# Shaping a minibinder against a C1q domain protein

The target is a C1q domain-containing protein from an unclassified Picosynechococcus, and the sequence here may be just one domain of it.

Target sequence: MLRGLIKPDGTIYSGSGFTSRKISTGLYEITFSTRFADHPAVIATQDFPNTVNSSGGDTRDNAVVVDISQRKCRIKCGGGSGSASDRYFSFLAIGLR

Its site centres on a strand surface that includes Ala41, Ile43, Thr45, Leu92 and Ile94. Around this lie Arg3 and Leu5, and loop residues such as Tyr13, Asp38, Asp47, Tyr88 and Leu96.

Starting binder, 69 residues long: SDLHQKGNYRLNYSSTEREVVAVVETDYYRLRLFAERIAPLVFEFEAVAVSKKSGEVIVDRFEEDFSHQ

In silico complex, binder last:
Amino acid sequence: MLRGLIKPDGTIYSGSGFTSRKISTGLYEITFSTRFADHPAVIATQDFPNTVNSSGGDTRDNAVVVDISQRKCRIKCGGGSGSASDRYFSFLAIGLR
Amino acid sequence: SDLHQKGNYRLNYSSTEREVVAVVETDYYRLRLFAERIAPLVFEFEAVAVSKKSGEVIVDRFEEDFSHQ
């Protein structure tokens, strides 16, 4: 299993076994250091309770897994309007190696 | 391919109950993610994935601290 917390600029806050980059606004690519045997199960969520203030965040914001392979995945973050937006997000990728 | 995973989960900051926060099923795996809030911004997770090919069970437990922001 891989897991991480990614900063809005695409750098890694925490986690190992992968690299991360921002491709464009709200679009991130996570590259696995070791390939999975099959396409892994991937989930992601945005981190909002403390990203702006004690009352911040929009519950319509979302993190969407938009591509998965044995070696990488892409996560797209959006704001309440559906526009791509840079966000903190966490992810996990689980599969046999 | 099995690219229809919408891995989105939401955390409950008003409860300390252990909850299933995500269920993901792909061509290769069935995954459940459990979460329990153990401090104001800290959650304990348990991820349980079952391989559809072999029936092998992958279990991992971890904590995540969301106070970095």
């Amino acid at each position: 299993m891989l897991r991480g917390l990614i900063k809005p600029d695409g750098t890694i806050y925490s986690g190992s076994g992968f690299t991360s980059r921002k491709i464009s606004t709200g679009l991130y690519e996570i590259t696995f250091s070791t390939r999975f045997a099959d396409h892994p199960a991937v989930i992601a969520t945005q981190d909002f309770p403390n990203t702006v203030n004690s009352s911040g965040g929009d519950t319509r914001d979302n993190a969407v897994v938009v591509d998965i392979s044995q070696r990488k995945c892409r996560i797209k973050c959006g704001g309440g309007s559906g526009s791509a937006s840079d966000r903190y997000f966490s992810f996990l990728a689980i599969g046999l190696r | 391919s099995d690219l229809h995973q919408k891995g989105n989960y939401r955390l409950n900051y008003s409860s300390t109950e252990r909850e299933v926060v995500a269920v993901v099923e792909t061509d290769y795996y069935r995954l459940r993610l459990f979460a329990e809030r153990i401090a104001p911004l800290v959650f304990e997770f348990e991820a349980v994935a079952v391989s559809k090919k072999s029936g092998e069970v992958i279990v991992d437990r971890f904590e995540e601290d969301f106070s970095h922001q």

Every structure and outcome below comes from computation, not measurement. Each trial changes the running best, initially this starting binder, and is compared with it.

## Trial 1: L3W/Y13E

Binder Leu3 grazes target His39, while binder Tyr13 has no steady partner. The predicted effect is neutral, and neither change is kept. Trp3 finds no lasting contact, but Glu13 lies against target Val52 and Asn53 and hydrogen-bonds to the Ser54 backbone. Extra contacts need not improve a design.

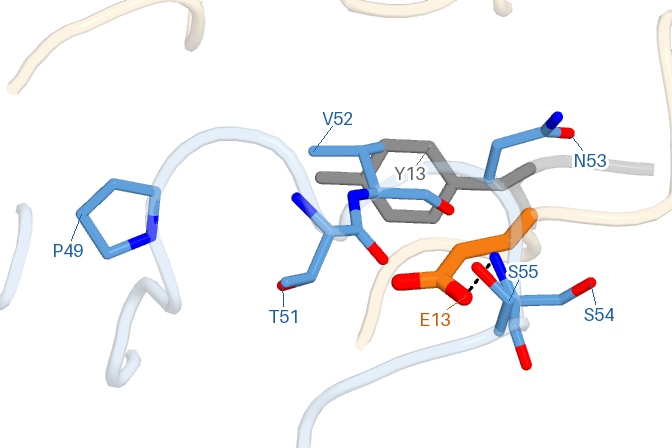
Y13E near target Val52, Asn53 and Ser54, with the old side chain gray, the new one orange and the target's residues blue. In every panel, a dashed line is a polar contact in that particular model; only those that persist from model to model count as bonds in the text.

## Trial 2: K53H/H68S

Binder Lys53 forms a salt bridge with target Asp38, and binder His68 nestles among target Leu5, Tyr13, Asp47 and Tyr88. The result is a large predicted loss, with no reliable placement on the target. Histidine is mostly uncharged and serine too small to replace a ring, so either could be responsible.

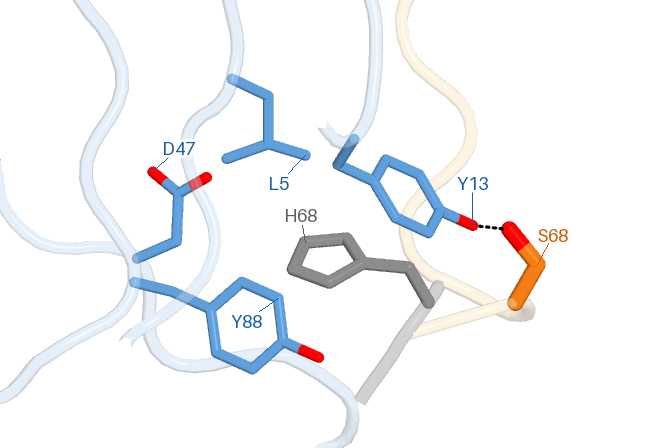
H68S with target Leu5, Tyr13, Asp47 and Tyr88.

## Trial 3: R10M/I58M/F66A

In the binder, Arg10 hydrogen-bonds to the backbone of target Asp61, Ile58 covers target Ile94, Gly95 and Leu96, and Phe66 leans on target Asp47. The variant ranks far lower, and its position is uncertain. Disturbing several separate footholds together may simply be too much.

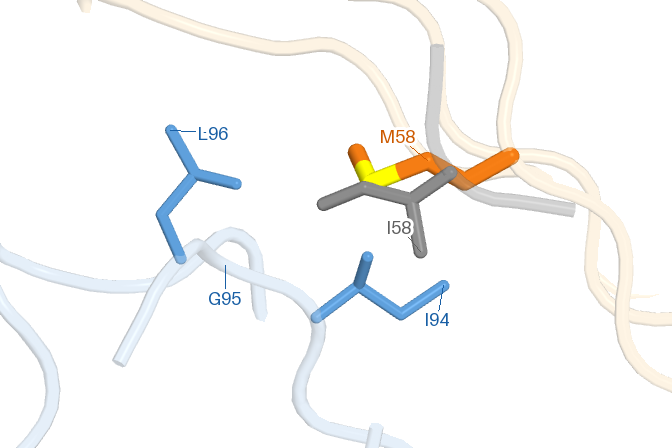
I58M laid onto the earlier design's pose, beside target Ile94, Gly95 and Leu96.

## Trial 4: A49Y/I58L

Binder Ala49 touches target Ile94, next to the stretch covered by binder Ile58. The pair is predicted to be neutral and is set aside. Tyr49 spreads across target Ala41 and Ile94 to Leu96, but Leu58 lets go of Leu96, and binder Val24 and Thr26 lose their contacts. The bigger ring seems to redistribute packing more than add to it.

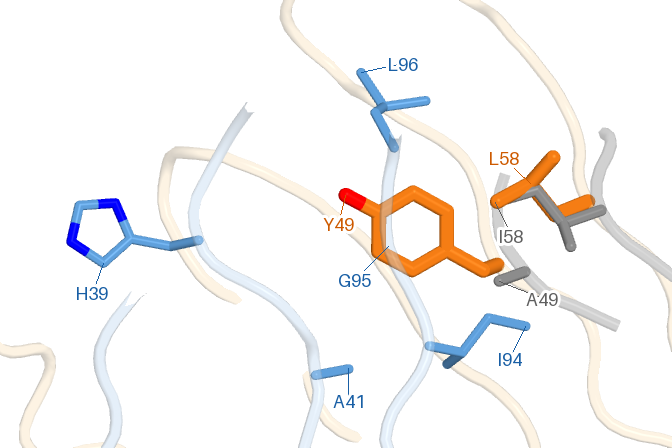
A49Y/I58L with target Ala41, Ile94, Gly95 and Leu96.

## Trial 5: R10H/L41P

Binder Arg10 has its bond to the target Asp61 backbone, and binder Leu41 just brushes target Asn50. The ranking hardly moves, so the running best stands. Pro41 meets target Val52, while His10 has no steady contact, suggesting that the arginine's bond is dispensable.

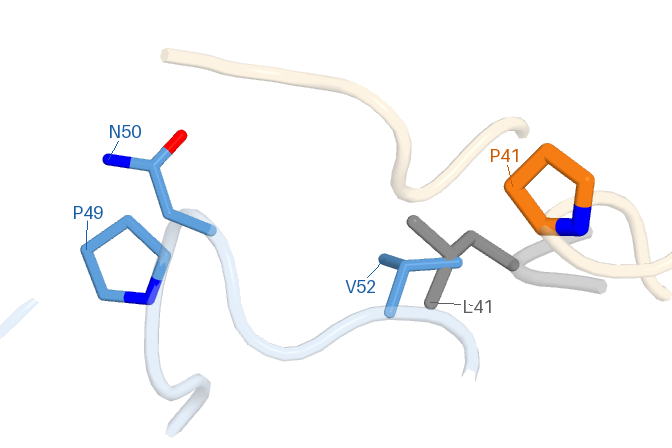
L41P near target Pro49, Asn50 and Val52.

## Trial 6: D60E/H68F

Binder Asp60 rests on target Met1, and binder His68 occupies the niche of target Leu5, Tyr13, Asp47 and Tyr88. The predicted effect is positive, giving a new running best. Glu60 still touches Met1, while Phe68 keeps the histidine's neighbours and adds target Pro49. A nonpolar ring plausibly suits these largely hydrophobic walls, though neither change is tried alone.

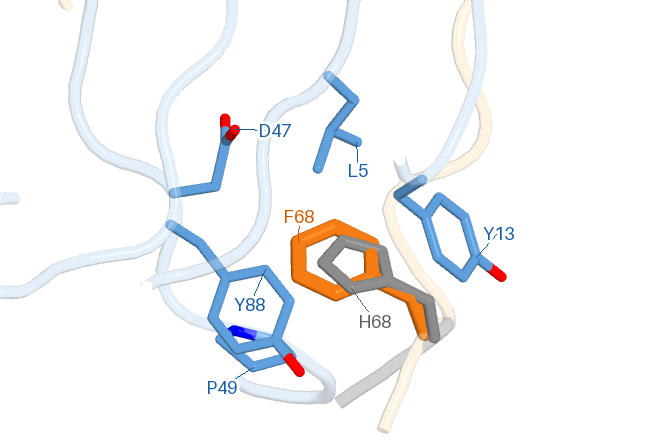
H68F among target Leu5, Tyr13, Asp47, Pro49 and Tyr88.

## Trial 7: F66K

Binder Phe66 lies against the acidic target Asp47. Lysine is predicted to be beneficial here and is carried forward. It forms a salt bridge with Asp47, hydrogen-bonds to target Ser90 and runs alongside target Pro49. The likely reason is that a carboxylate prefers a positive charge to a greasy ring.

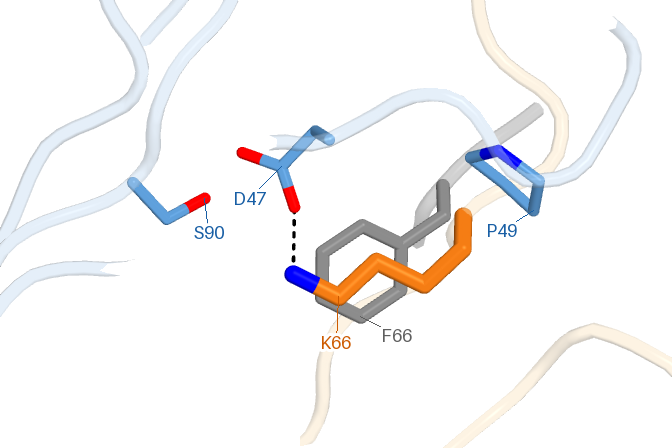
F66K with target Asp47, Pro49 and Ser90.

## Trial 8: Y28N/F34Y/E63V

Binder Tyr28 sits on target Asp38 and His39, binder Phe34 has no steady target contact, and binder Glu63 skims target Arg3. Together the changes give a predicted gain and become the running best.

Asn28 stays on Asp38 and hydrogen-bonds to the His39 backbone, while neighbouring binder Tyr29 gains a hydrogen bond to Asp38. A small amide may fit this polar edge better. Tyr34 and Val63 make no lasting target contact, but could contribute through the binder's fold.

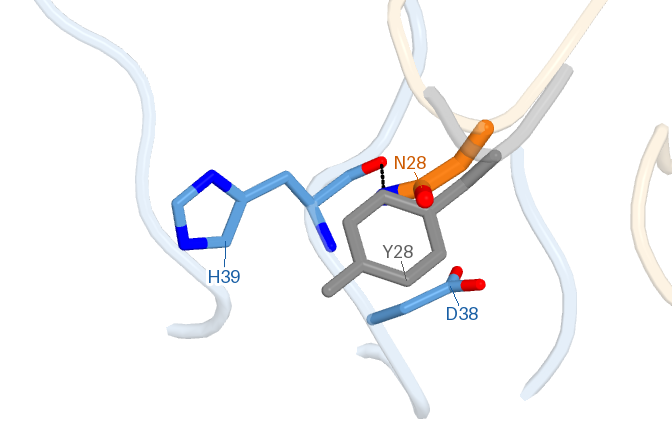
Y28N beside target Asp38 and His39.

## Trial 9: G7Y/P40V

Binder Gly7 and Pro40 lightly touch target Ala44 and Val52, respectively. This variant is a poorer predicted binder. Val40 settles on Val52, whereas Tyr7 only brushes the target around Val42 and Ile43. The contacts do not explain the drop; glycine and proline may be needed to shape their loops.

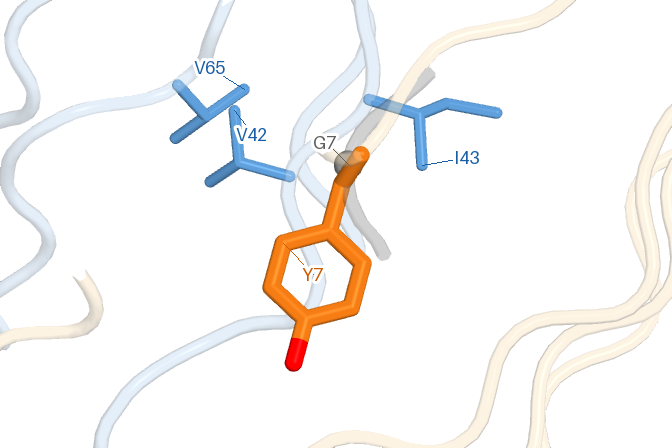
G7Y near target Val42, Ile43 and Val65.

## Trial 10: Y13H/Y29F/L31M

Binder Tyr13 touches target Val52, and binder Leu31 covers target Ala41, Ile43 and Ile94. Binder Tyr29 lies along target Pro40, Gly95 and Leu96, hydrogen-bonding to Asp38 and the Leu96 backbone. The predicted effect is strongly negative, leaving no trustworthy pose. Phenylalanine lacks tyrosine's hydroxyl and methionine reshapes the central packing, but the blame cannot be divided.

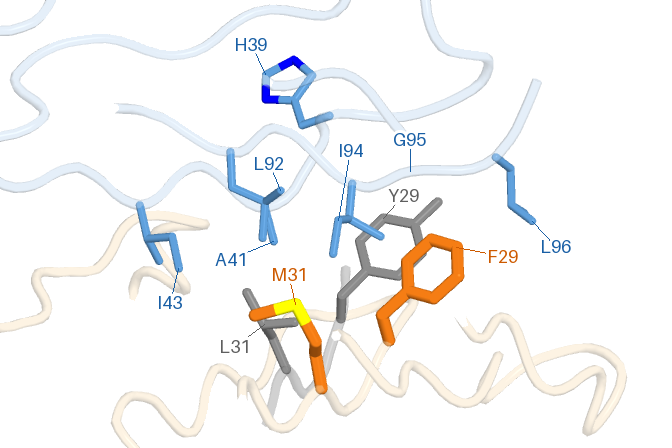
Y29F/L31M facing target Ala41, Ile43, Ile94 and Leu96.

## Trial 11: L3Y/Y13L/E44D

Of these binder residues, only Tyr13 has a steady partner, target Val52. The combination ranks lower. Leu13 barely reaches Val52, Tyr3 and Asp44 stay clear of the target, and binder Glu64 packs less against target Arg3. These small shifts offer no clear cause.

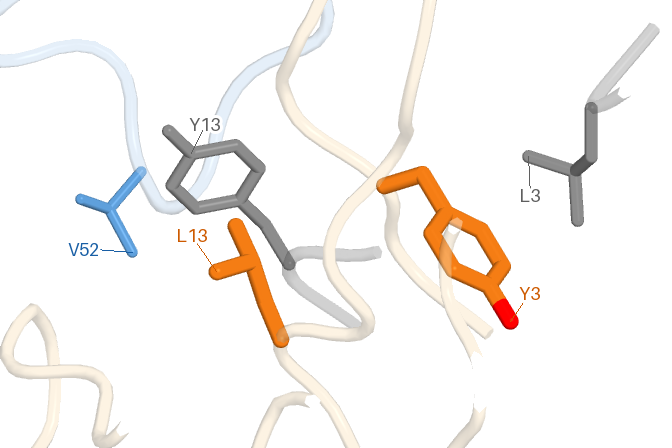
Y13L and L3Y, with target Val52.

## Trial 12: Y13L

Binder Tyr13, resting on target Val52, now changes alone. The predicted effect is neutral, and tyrosine stays. Leucine only grazes target Val52 and Asn53, so the ring's contact seems to matter little. This change alone does not account for the previous trial's loss.

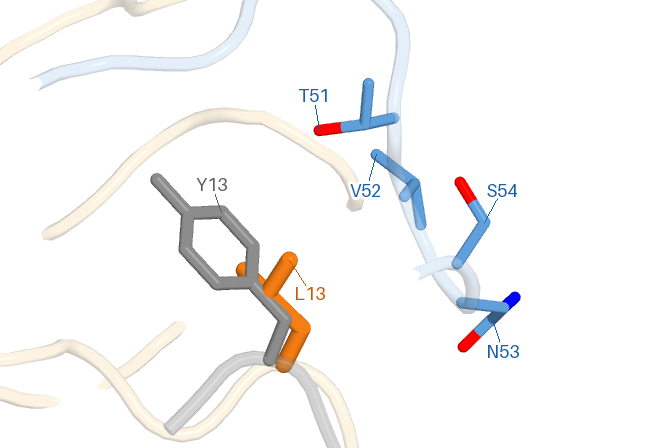
Y13L near target Val52 and Asn53.

## Trial 13: L3Y/T16D

Neither binder Leu3 nor Thr16 holds a steady target contact. The variant ranks about level and is not adopted. Tyr3 reaches target Ile68, Asp16 remains away from the target, and binder Gln69 loses its backbone hydrogen bond to target Tyr13. Small gains and losses may cancel.

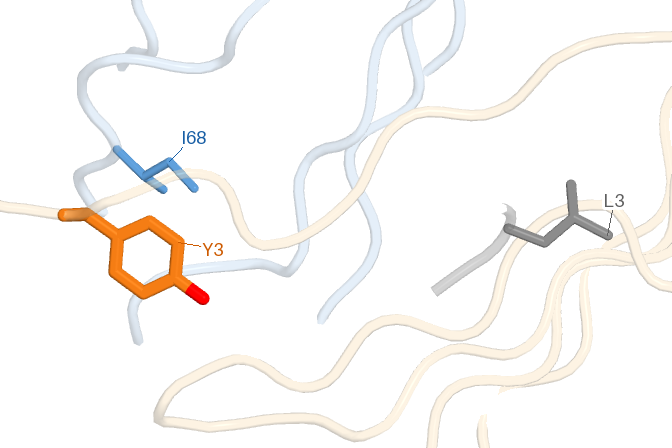
L3Y beside target Ile68, with the old binder laid onto the new pose.

## Trial 14: Y9V/D65V

Binder Tyr9 lies over target Ile43 and Thr45, with a backbone hydrogen bond to Thr45. Binder Asp65 skims target Leu5 and Tyr13. The pair is predicted to be strongly deleterious.

Val9 keeps only the packing on Thr45, Val65 has no steady contact, and binder Lys66 loses its bond to target Ser90. Valine is probably too short to cover Ile43, although D65V may share the blame.

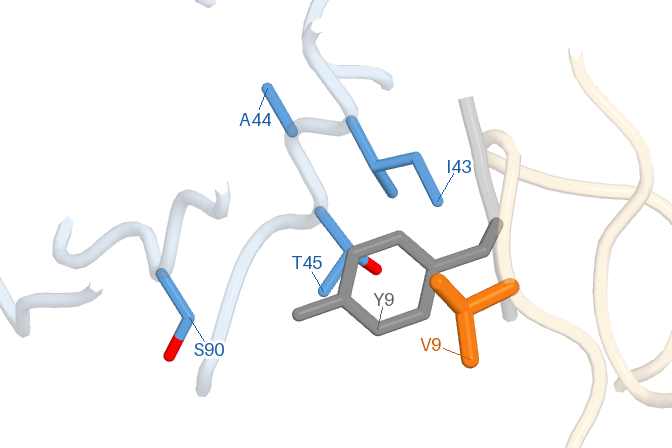
Y9V over target Ile43, Ala44, Thr45 and Ser90.

## Trial 15: Y29L/F68P

Binder Tyr29 bridges target Asp38 and Leu96, while binder Phe68 fills the niche by target Leu5, Tyr13 and Tyr88. A much poorer predicted binder results. Leu29 loses the hydrogen bonds and scarcely touches the target, and Pro68 reaches only target Pro49 and Asn50. Binder Ile58 also slips off target Ile94 and Gly95. Removing both aromatic rings probably loosens both ends of the interface.

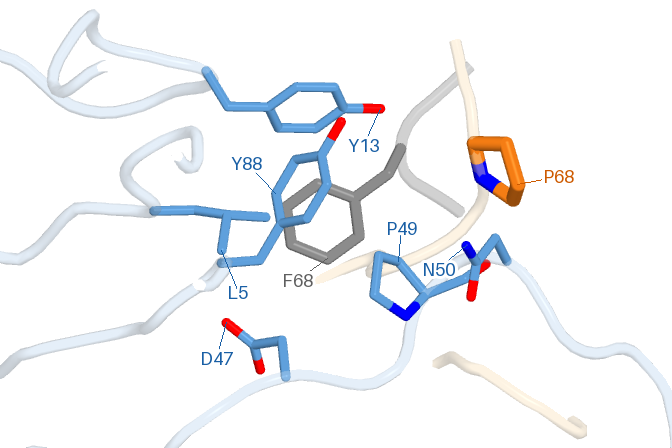
F68P with target Leu5, Tyr13, Pro49, Asn50 and Tyr88.

## Trial 16: R32I

Binder Arg32 sits on a strand, with no steady target contact. The change brings a predicted loss. Ile32 has no target partner either, though binder Glu64 trades its contact with target Leu5 for a bond to Ser90. The cause is unclear; an outward-facing position may prefer a charged residue.

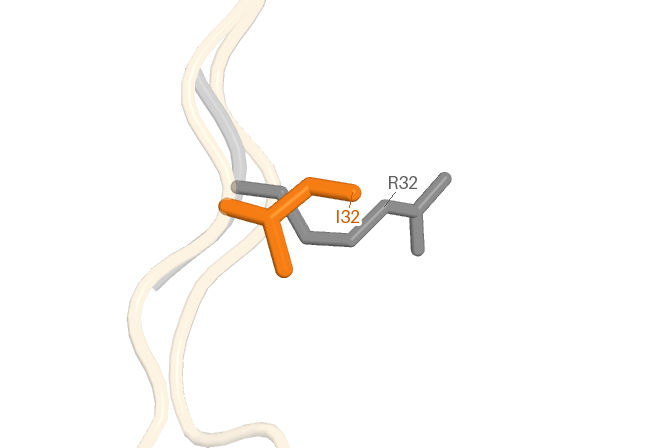
R32I, with no target residue close enough to draw.

## Trial 17: T16D

Binder Thr16, in a loop without steady target contact, changes alone. The predicted effect is negative. Asp16 also stays off the target, and binder Glu64 loses touch with target Leu5, which hardly explains the result. Since T16D is neutral alongside L3Y, its effect may depend on context.

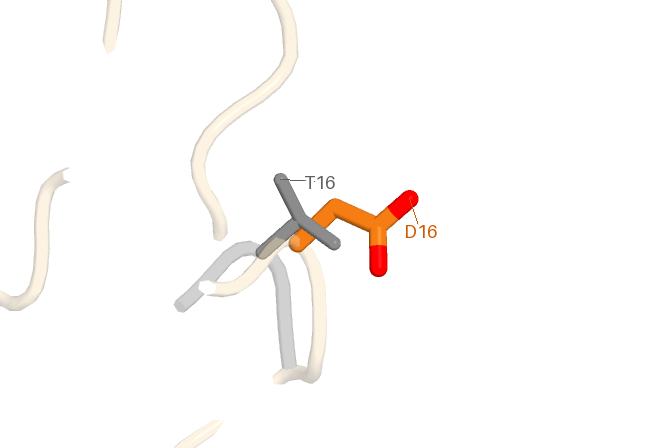
T16D, with no target residue near enough to show.

## The overall best

The best design comes from trial 8 and carries Y28N/F34Y/D60E/E63V/F66K/H68F. It ranks far higher than the start, with a confidently predicted interface.

Final sequence: SDLHQKGNYRLNYSSTEREVVAVVETDNYRLRLYAERIAPLVFEFEAVAVSKKSGEVIVERFVEDKSFQ

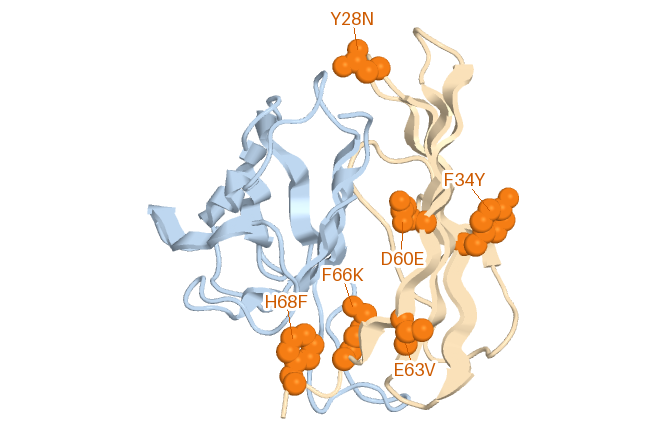
The final complex, with the target pale blue, the binder pale orange and the side chains that differ from the start as orange spheres.

## What this target wants

The predictions favor hydrophobic cover for target Ala41, Ile43 and Ile94, supplied by binder Tyr9, Val24, Leu31 and Ile58. At one end, they favor a nonpolar aromatic ring at binder position 68 and a positive side chain at 66, facing target Asp47. F66K is the only gain isolated to one change.

At the other end, the favored design meets target Asp38 with binder Asn28, Lys53 and Tyr29, whose ring also packs against target Leu96. The acidic binder Glu64 pairs with target Arg3.

The predictions argue against shrinking the rings at binder positions 9, 29 and 68, though each was altered only alongside other changes. Added contacts around target Val52 bring no predicted gain. Positions away from the target also deserve care, since R32I and T16D each rank lower on their own.